The target is ubiquitin conjugation factor E4 A from Protostomia, or possibly just one domain of it.

Target sequence: MDPPDEFLDPIMSSLMMDPVVLPSSRITVDRSTIARHLLSDQSDPFNRSPLTMDQVKRDVELKAKIDAWIKEKREEHAAKLSSEEVKSTAD

The site is made mostly of loops, with some helix and strand residues alongside. The binder is an antibody Fv with heavy (HC) and light (LC) variable domains, numbered sequentially along each chain.

Starting design: VH: EVQLQESGAELMKPGASVKISCKATGYKIKYFATEWIKQRPGHSLEWIGEIGPKAGEAYYNEKVKGKVTFTADASSNTAYMQLSSLTSEDSAVYYCARYYGDDDYWGQGTTLTVSS VL: DIELTQSPATLSVTPGDSVSLSCRASQSVSRYLHWYQQKSHESPRLLIKYASKRLSGIPSRFSGSGSGTDFTLSINSVETEDFGVYFCQQSKERPLTFGGGTKLDIK

Predicted complex (target, then binder):
Amino acid sequence: MDPPDEFLDPIMSSLMMDPVVLPSSRITVDRSTIARHLLSDQSDPFNRSPLTMDQVKRDVELKAKIDAWIKEKREEHAAKLSSEEVKSTAD
Amino acid sequence: EVQLQESGAELMKPGASVKISCKATGYKIKYFATEWIKQRPGHSLEWIGEIGPKAGEAYYNEKVKGKVTFTADASSNTAYMQLSSLTSEDSAVYYCARYYGDDDYWGQGTTLTVSS
Amino acid sequence: DIELTQSPATLSVTPGDSVSLSCRASQSVSRYLHWYQQKSHESPRLLIKYASKRLSGIPSRFSGSGSGTDFTLSINSVETEDFGVYFCQQSKERPLTFGGGTKLDIK
Repeated sequence: MDPPDEFLDPIMSSLMMDPVVLPSSRITVDRSTIARHLLSDQSDPFNRSPLTMDQVKRDVELKAKIDAWIKEKREEHAAKLSSEEVKSTAD
Repeated sequence: EVQLQESGAELMKPGASVKISCKATGYKIKYFATEWIKQRPGHSLEWIGEIGPKAGEAYYNEKVKGKVTFTADASSNTAYMQLSSLTSEDSAVYYCARYYGDDDYWGQGTTLTVSS
Repeated sequence: DIELTQSPATLSVTPGDSVSLSCRASQSVSRYLHWYQQKSHESPRLLIKYASKRLSGIPSRFSGSGSGTDFTLSINSVETEDFGVYFCQQSKERPLTFGGGTKLDIK
């Protein structure tokens, strides 16, 4: 299942389960990614400006899009499995 | 592999305008800021500004107010810097760059010569 | 704007010498100060981030120190590939600014 590129963390290339916006660079990453970075450097990794965890903000719009996409793919997969079960029992 | 490829050298007359391109490969520019830096011969590096991933998210050095406009085209994965009303003071090498963690990526530089 | 003043403007040294390059900020930049190397006809290369953190692949003879307003880049036992210009750059606030550079020349 290949998510759209816009749903992927630009650093980790994995689906963002909790997307957050970095205020200085305005770049969205997964919260876990920036939390890990902040253990090493108290900075925005994309421009090296100061950053602390309390300054990031959830990207609510992107989160909603990602959640809707996940729900859609789960429903498609469930429908496909039901269809394949019917075909298998018919043979 | 990340790479930034800038457009070729430009020879321009005073008063003209020029548009310098910065094509990215290995990443999508719509998810990163693109930095622009000027270096006149024998001078230090001067930050011109940056264009962020969202429309309207450009930050300009006050020293270039009214001189410079940043744009980006996601479909061609290319950032642009336009300089207007050129003077000899605009003669420089212009770099685009993407900063990220341990990996700064810089274009090769575009030499602009403004001669009367 | 935060001004960065580098000194000296030029250092002429023999390979094997050790050198220190100074960068002074007009106001505190905390540890948001970075060092670049630029060789002739090349783009700048980041060496040190956040005053003292050497990037992967940068030789251990390079080190950075300082915080606030006074910063130092040290090169222990200069090698021939180290000649070029060194810039400090601050990321504490916009506009980002660079120092004037220190040219490291062969004597």

All structures and binding outcomes here come from computer prediction, and none has been measured.

At the start, the HC covers a hydrophobic patch formed by target P10, I11, P45 and F46, while the LC lies along target S40 to S43 and R48 to P50. Both chains meet at target R48, which forms a salt bridge with HC D104. Each trial modifies the incumbent, meaning the best design so far.

Trial 1 modifies the binder through Y to F at HC position 31, Y to R at LC position 50 and S to L at LC position 91. The original residues hydrogen bond to the target's E6 backbone, S43 and R48 backbone, respectively. Predicted affinity falls sharply, and the starting design stays. No reliable pose emerges, so contacts cannot explain the loss, though removing three hydroxyl groups from a polar interface is a plausible cause.

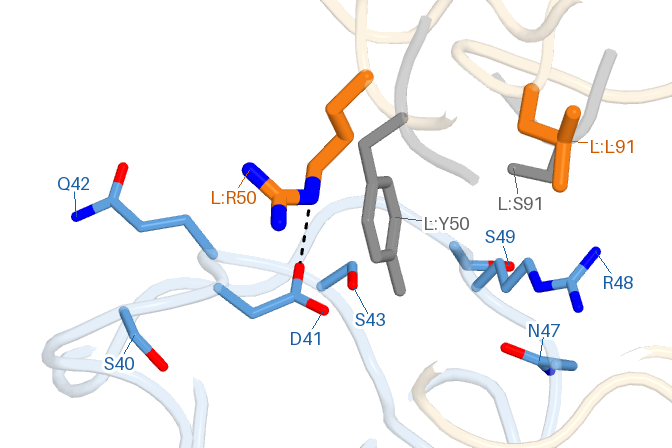
Y to R at LC position 50 and S to L at LC position 91 near target D41, S43 and R48, with old side chains gray, new ones orange and target residues blue. Each close-up shows one of several predicted models, with close polar atoms joined by dashes; the text goes by what most predictions agree on, which may be fewer bonds.

Trial 2 combines E to Q at HC position 57, S to N at LC position 91 and R to T at LC position 94. HC E57 forms a salt bridge with target R26, while LC S91 and R94 bond to the target backbone at R48 and S24. For predicted binding, the set is very harmful and is dropped. LC N91 adds a bond to the target N47 backbone, but the salt bridge and the S24 bond vanish, which may outweigh that gain.

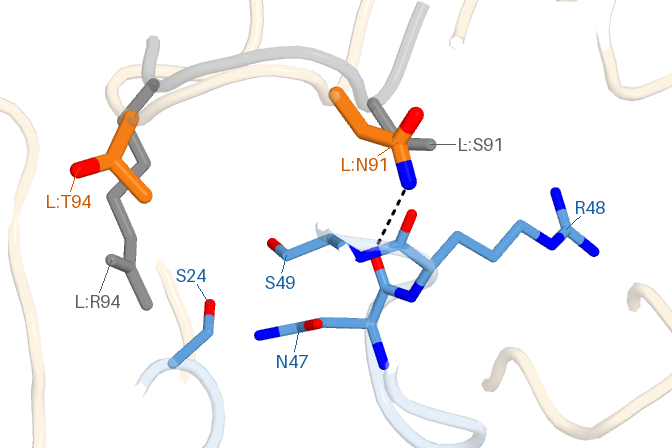
S to N at LC position 91 and R to T at LC position 94, with target S24, N47 and R48.

Trial 3 is Y to L at HC position 99, where tyrosine only grazes target P45 through R48. In the modelled complex, this variant binds far less favorably than the incumbent, which stays. The leucine rests against target R48, and the contacts offer no clear reason for so large a loss.

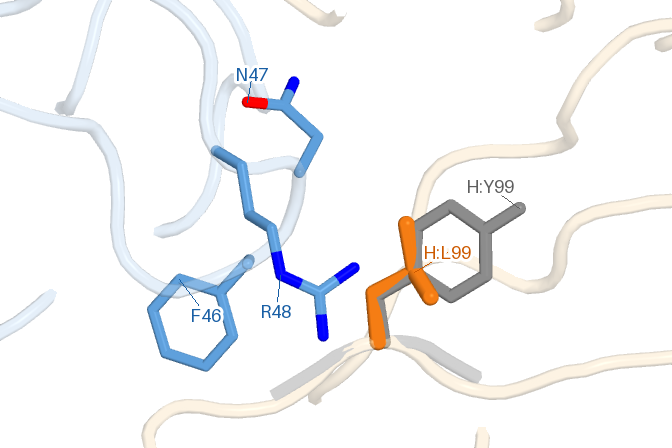
Y to L at HC position 99, beside target F46, N47 and R48.

Trial 4 examines K to M at HC position 54, Y to R at HC position 99 and K to N at LC position 53. HC K54 has no lasting contact and HC Y99 only light ones, whereas LC K53 pairs with target D41 and bonds to the S40 backbone. Computed binding is greatly diminished, so none is kept. The pose is too uncertain to read, but losing a salt bridge and placing arginine near target R48 could both hurt.

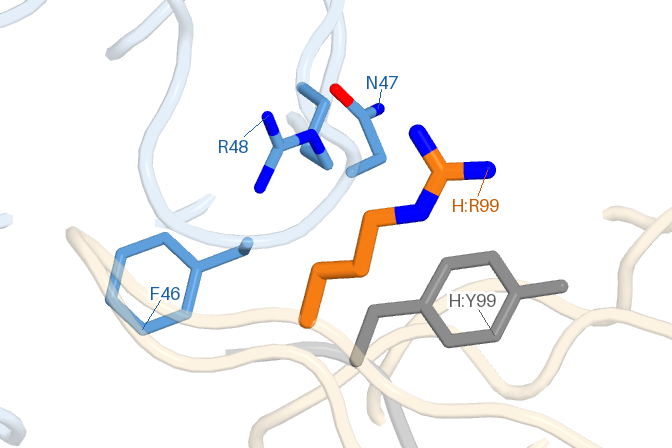
Y to R at HC position 99, beside target F46, N47 and R48.

Trial 5 makes G to L at HC position 101 and L to F at LC position 96. The glycine's backbone bonds to target P45 and R48, and LC L96 has no stable partner on the target. According to the structural model, the pair increases binding, and this becomes the incumbent. HC L101 keeps the P45 backbone bond and lays its side chain against target I11 and P45, while LC F96 reaches target N47. Covering more hydrophobic surface probably helps, though the credit cannot be divided.

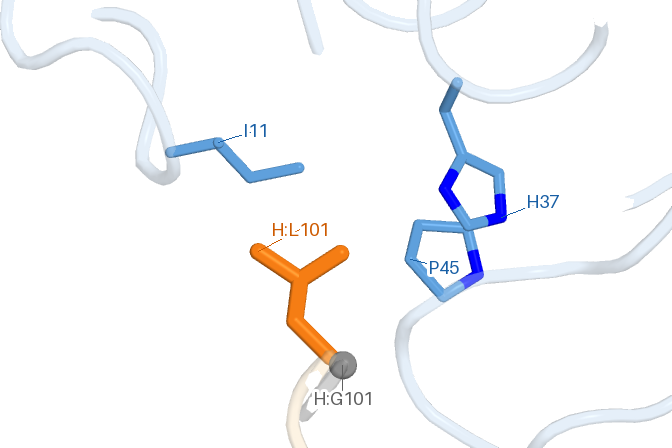
G to L at HC position 101, with target I11, H37 and P45.

Trial 6 alters the binder through Y to A at HC position 100, removing a ring that lies against target F46. Predicted affinity rises, and the alanine is carried forward. It makes no steady contact itself, but HC Y31 moves from target D5 and E6 onto P10 and F46, and HC A33 gains a backbone bond with F46. The tyrosine may have been crowding its neighbors away from this patch.

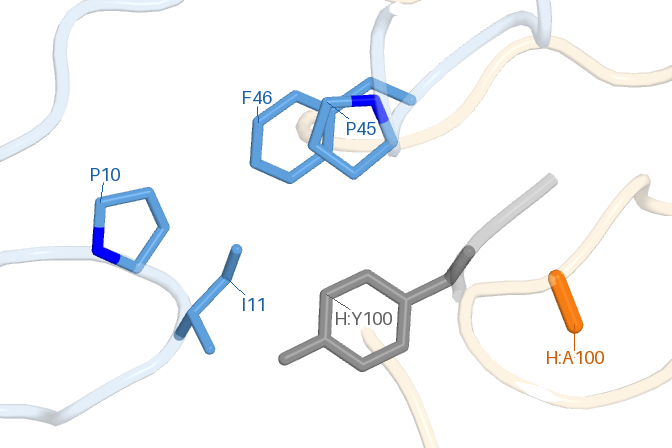
Y to A at HC position 100, with target P10, I11, P45 and F46.

Trial 7 brings F to Y at HC position 32, A to P at HC position 33 and Y to K at LC position 32. Both HC residues engage target F46, and the LC tyrosine contacts target Q42 and P50. The combination is very damaging to modelled binding and is discarded. All three new residues still touch the target, but the backbone bond from HC position 33 to F46 is gone. Proline has no amide hydrogen to donate, making it a reasonable suspect.

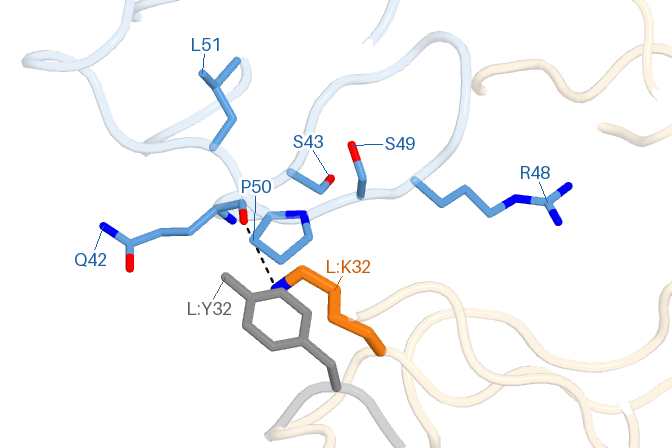
Y to K at LC position 32, near target Q42, S43 and P50.

Trial 8 tests Y to R at HC position 31, Y to K at HC position 99 and K to E at LC position 92. HC Y31 sits on target P10 and F46, HC Y99 leans on target R48, and LC K92 skims target P50. In simulation, the variant binds about as favorably as the incumbent, which is retained. HC R31 bonds to the target backbone at D5 and L8, while HC K99 puts positive charge close to target R48. Gains and penalties may roughly cancel.

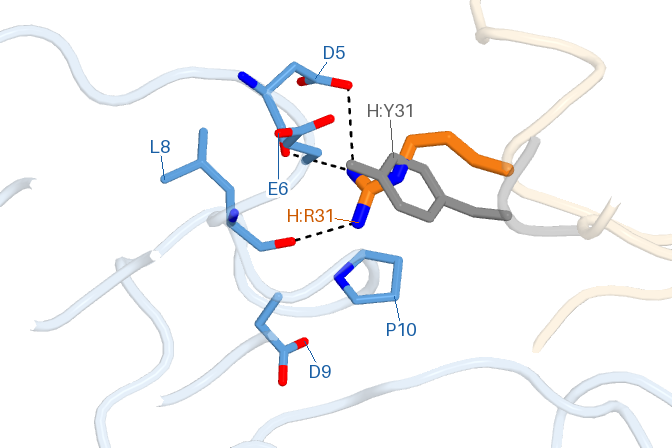
Y to R at HC position 31 near target D5, L8 and P10, with the old binder laid onto the new pose.

Trial 9 looks at Y to P at HC position 31, S to V at LC position 91 and F to Q at LC position 96. On the target, the tyrosine covers P10 and F46, the serine meets R48, and the phenylalanine brushes N47 and S49. Expected binding is much reduced, and the incumbent stands. HC P31 contacts target I27 and F46, but LC V91 hardly reaches the target, LC Q96 has no steady contact, and LC R94 loses its bond to target S49. A loosened third LC loop may be part of the problem.

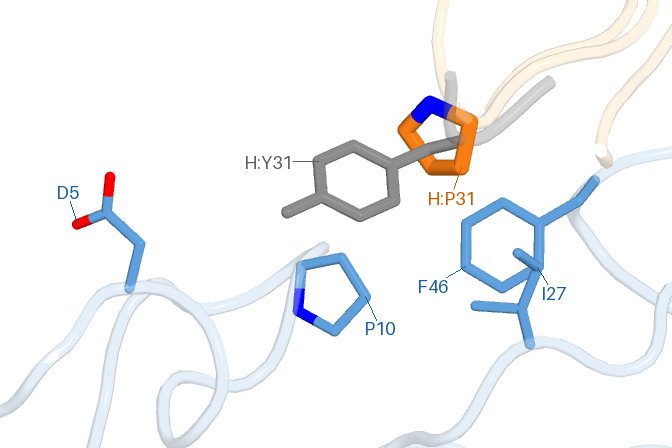
Y to P at HC position 31, with target D5, P10, I27 and F46.

Trial 10 makes a single replacement, S to T at LC position 91, where serine sits against target R48. Predicted affinity falls, so serine stays. Threonine touches the same residue, leaving the contacts uninformative, but there may be too little room for its extra methyl group.

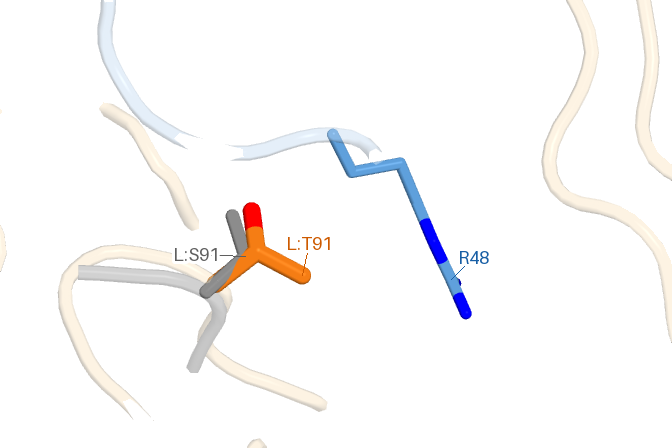
S to T at LC position 91, next to target R48.

Trial 11 is R to E at LC position 94, whose arginine currently hydrogen bonds to target S49. For computed binding, this is very harmful, and it is not kept. Glutamate finds no lasting partner, and across the interface HC Y31 and A33 lose their hold on target F46. The long, positive hydrogen bond donor may help seat the whole Fv.

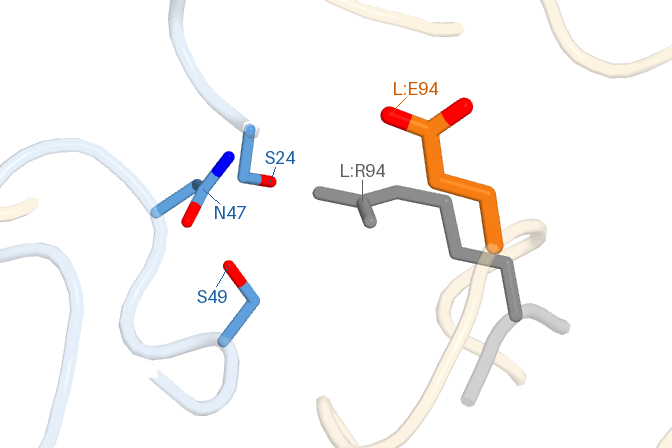
R to E at LC position 94, with target S24, N47 and S49.

Trial 12 pairs Y to R at LC position 50 with F to L at LC position 96. The tyrosine lies on target D41 and bonds to S43, while the phenylalanine lightly touches target N47 and S49. The modelled variant binds far less favorably than the incumbent and is set aside. LC R50 gains a salt bridge to target D41 but gives up S43, LC L96 falls out of contact, and HC E57 loses its bridge to target R26. The new charge pair apparently cannot cover those losses.

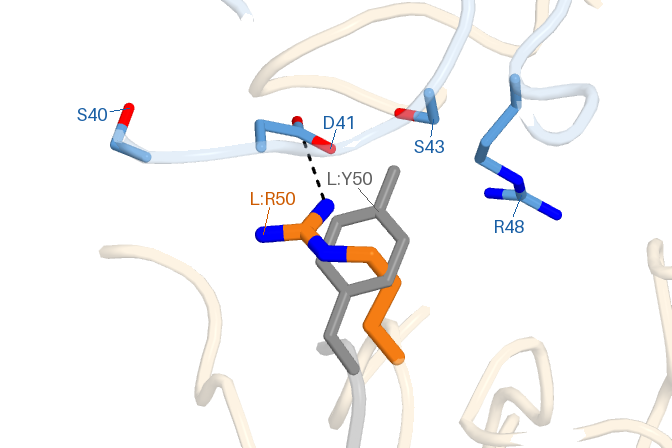
Y to R at LC position 50, with target S40, D41, S43 and R48.

Trial 13 examines three HC replacements: A to L at position 33, Y to I at position 99 and D to E at position 104. The alanine contacts target F46 and N47, and the other two engage target R48. Predicted binding is enhanced, giving a new incumbent. HC L33 spans target S25, F46 and N47, HC I99 touches both F46 and R48, and HC E104 preserves the salt bridge. HC Y31 also returns to target D5 and E6. Closer aliphatic packing around F46 is a likely benefit, although no replacement is tested alone.

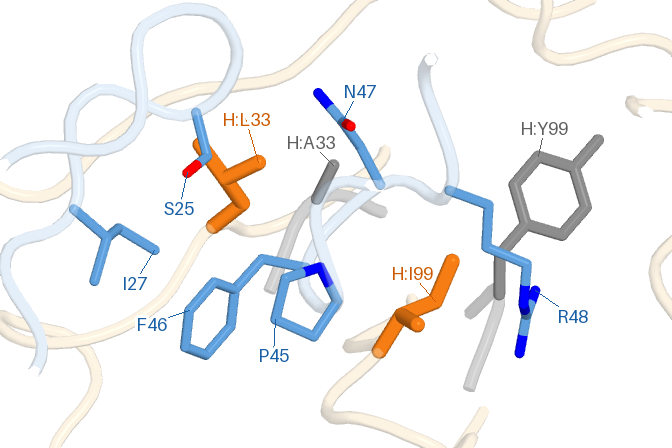
A to L at HC position 33 and Y to I at HC position 99, around target S25, F46, N47 and R48.

Trial 14 is A to W at HC position 100, where alanine now nestles against target F46. According to the model, this greatly decreases binding, so alanine remains. The tryptophan contacts target I11, and the binder adopts a different pose. Together with the earlier tyrosine result, this suggests that a large ring fits poorly here.

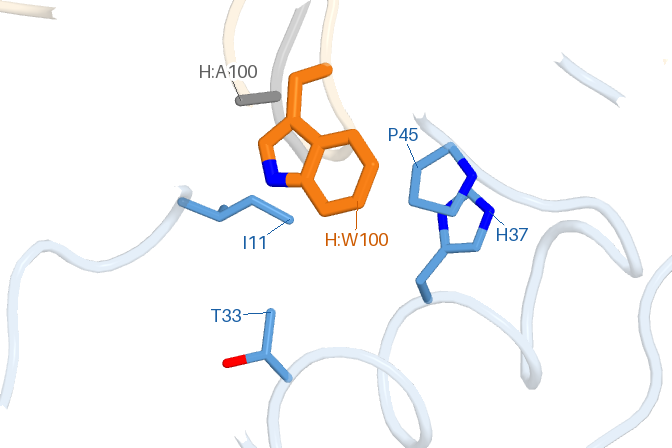
A to W at HC position 100 near target I11, T33, H37 and P45, with the old binder laid onto the new pose.

Trial 15 changes the binder through L to A at HC position 33, I to Y at HC position 99 and K to N at LC position 92. Both HC side chains press on target F46, while the lysine just reaches target P50. Predicted affinity drops steeply, and the incumbent holds. HC A33 only grazes target I27, HC Y99 meets target N47 and R48 but not F46, and HC E50 loses a bond to N47. LC N92 touches as little as the lysine does, so the two HC reversions are the likelier cause.

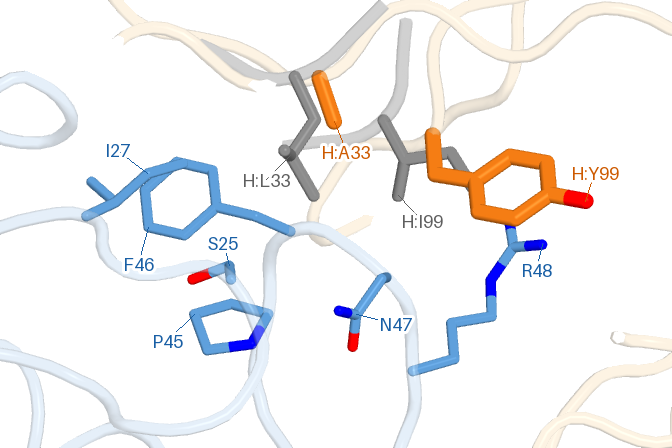
I to Y at HC position 99 and L to A at HC position 33, around target I27, F46, N47 and R48.

Trial 16 makes S to Q at LC position 91 and R to Q at LC position 94, replacing residues that bond to the target backbone at R48 and S24. For modelled binding, the pair is very harmful and is rejected. LC Q91 bonds to target R48 and the N47 backbone, but LC Q94 makes only faint contact. HC I99 also leaves target F46, and HC E57 loses its salt bridge, so the new hydrogen bonds may come at the expense of the wider fit.

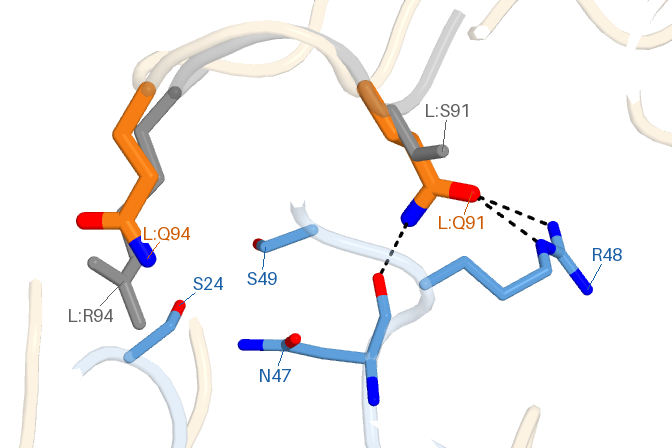
S to Q at LC position 91 and R to Q at LC position 94, with target S24, N47, R48 and S49.

The best design overall is the one from trial 13, which is predicted to bind far better than the start. It carries the new residues HC L33, I99, A100, L101 and E104, plus LC F96.

Final design: VH: EVQLQESGAELMKPGASVKISCKATGYKIKYFLTEWIKQRPGHSLEWIGEIGPKAGEAYYNEKVKGKVTFTADASSNTAYMQLSSLTSEDSAVYYCARIALDDEYWGQGTTLTVSS VL: DIELTQSPATLSVTPGDSVSLSCRASQSVSRYLHWYQQKSHESPRLLIKYASKRLSGIPSRFSGSGSGTDFTLSINSVETEDFGVYFCQQSKERPFTFGGGTKLDIK

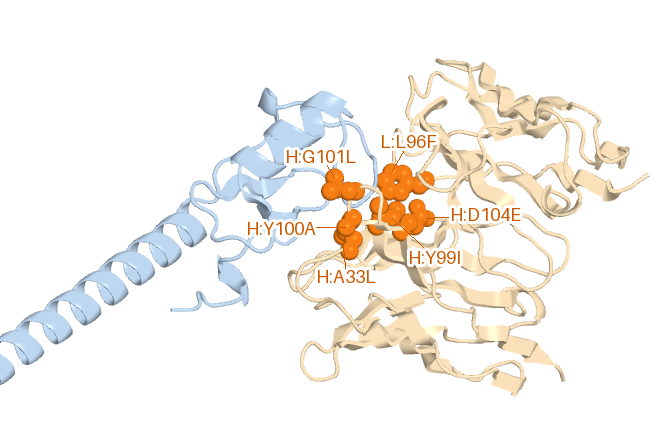
The final complex, with the target pale blue, the binder pale orange and side chains that differ from the start as orange spheres.

For this target, the predictions favor well-fitted hydrophobic side chains over P10, I11, P45 and F46. HC F32 and the aliphatic HC L33, I99 and L101 supply them, together with a small residue at HC position 100. Shape and context seem to matter, since leucine alone at HC position 99 fares badly while isoleucine succeeds as part of a group.

Around target R48, they favor an acid at HC position 104 and a small serine at LC position 91, where every larger residue tried belongs to a losing variant. The preferred polar rim keeps HC E57 on target R26, LC K53 on target D41, LC Y50 on target S43 and LC R94 near target S24, although only the last is tested alone. The computed results argue against large rings at HC position 100, added bulk at LC position 91, charge reversal at LC position 94, and accepting a new polar contact at the cost of established ones.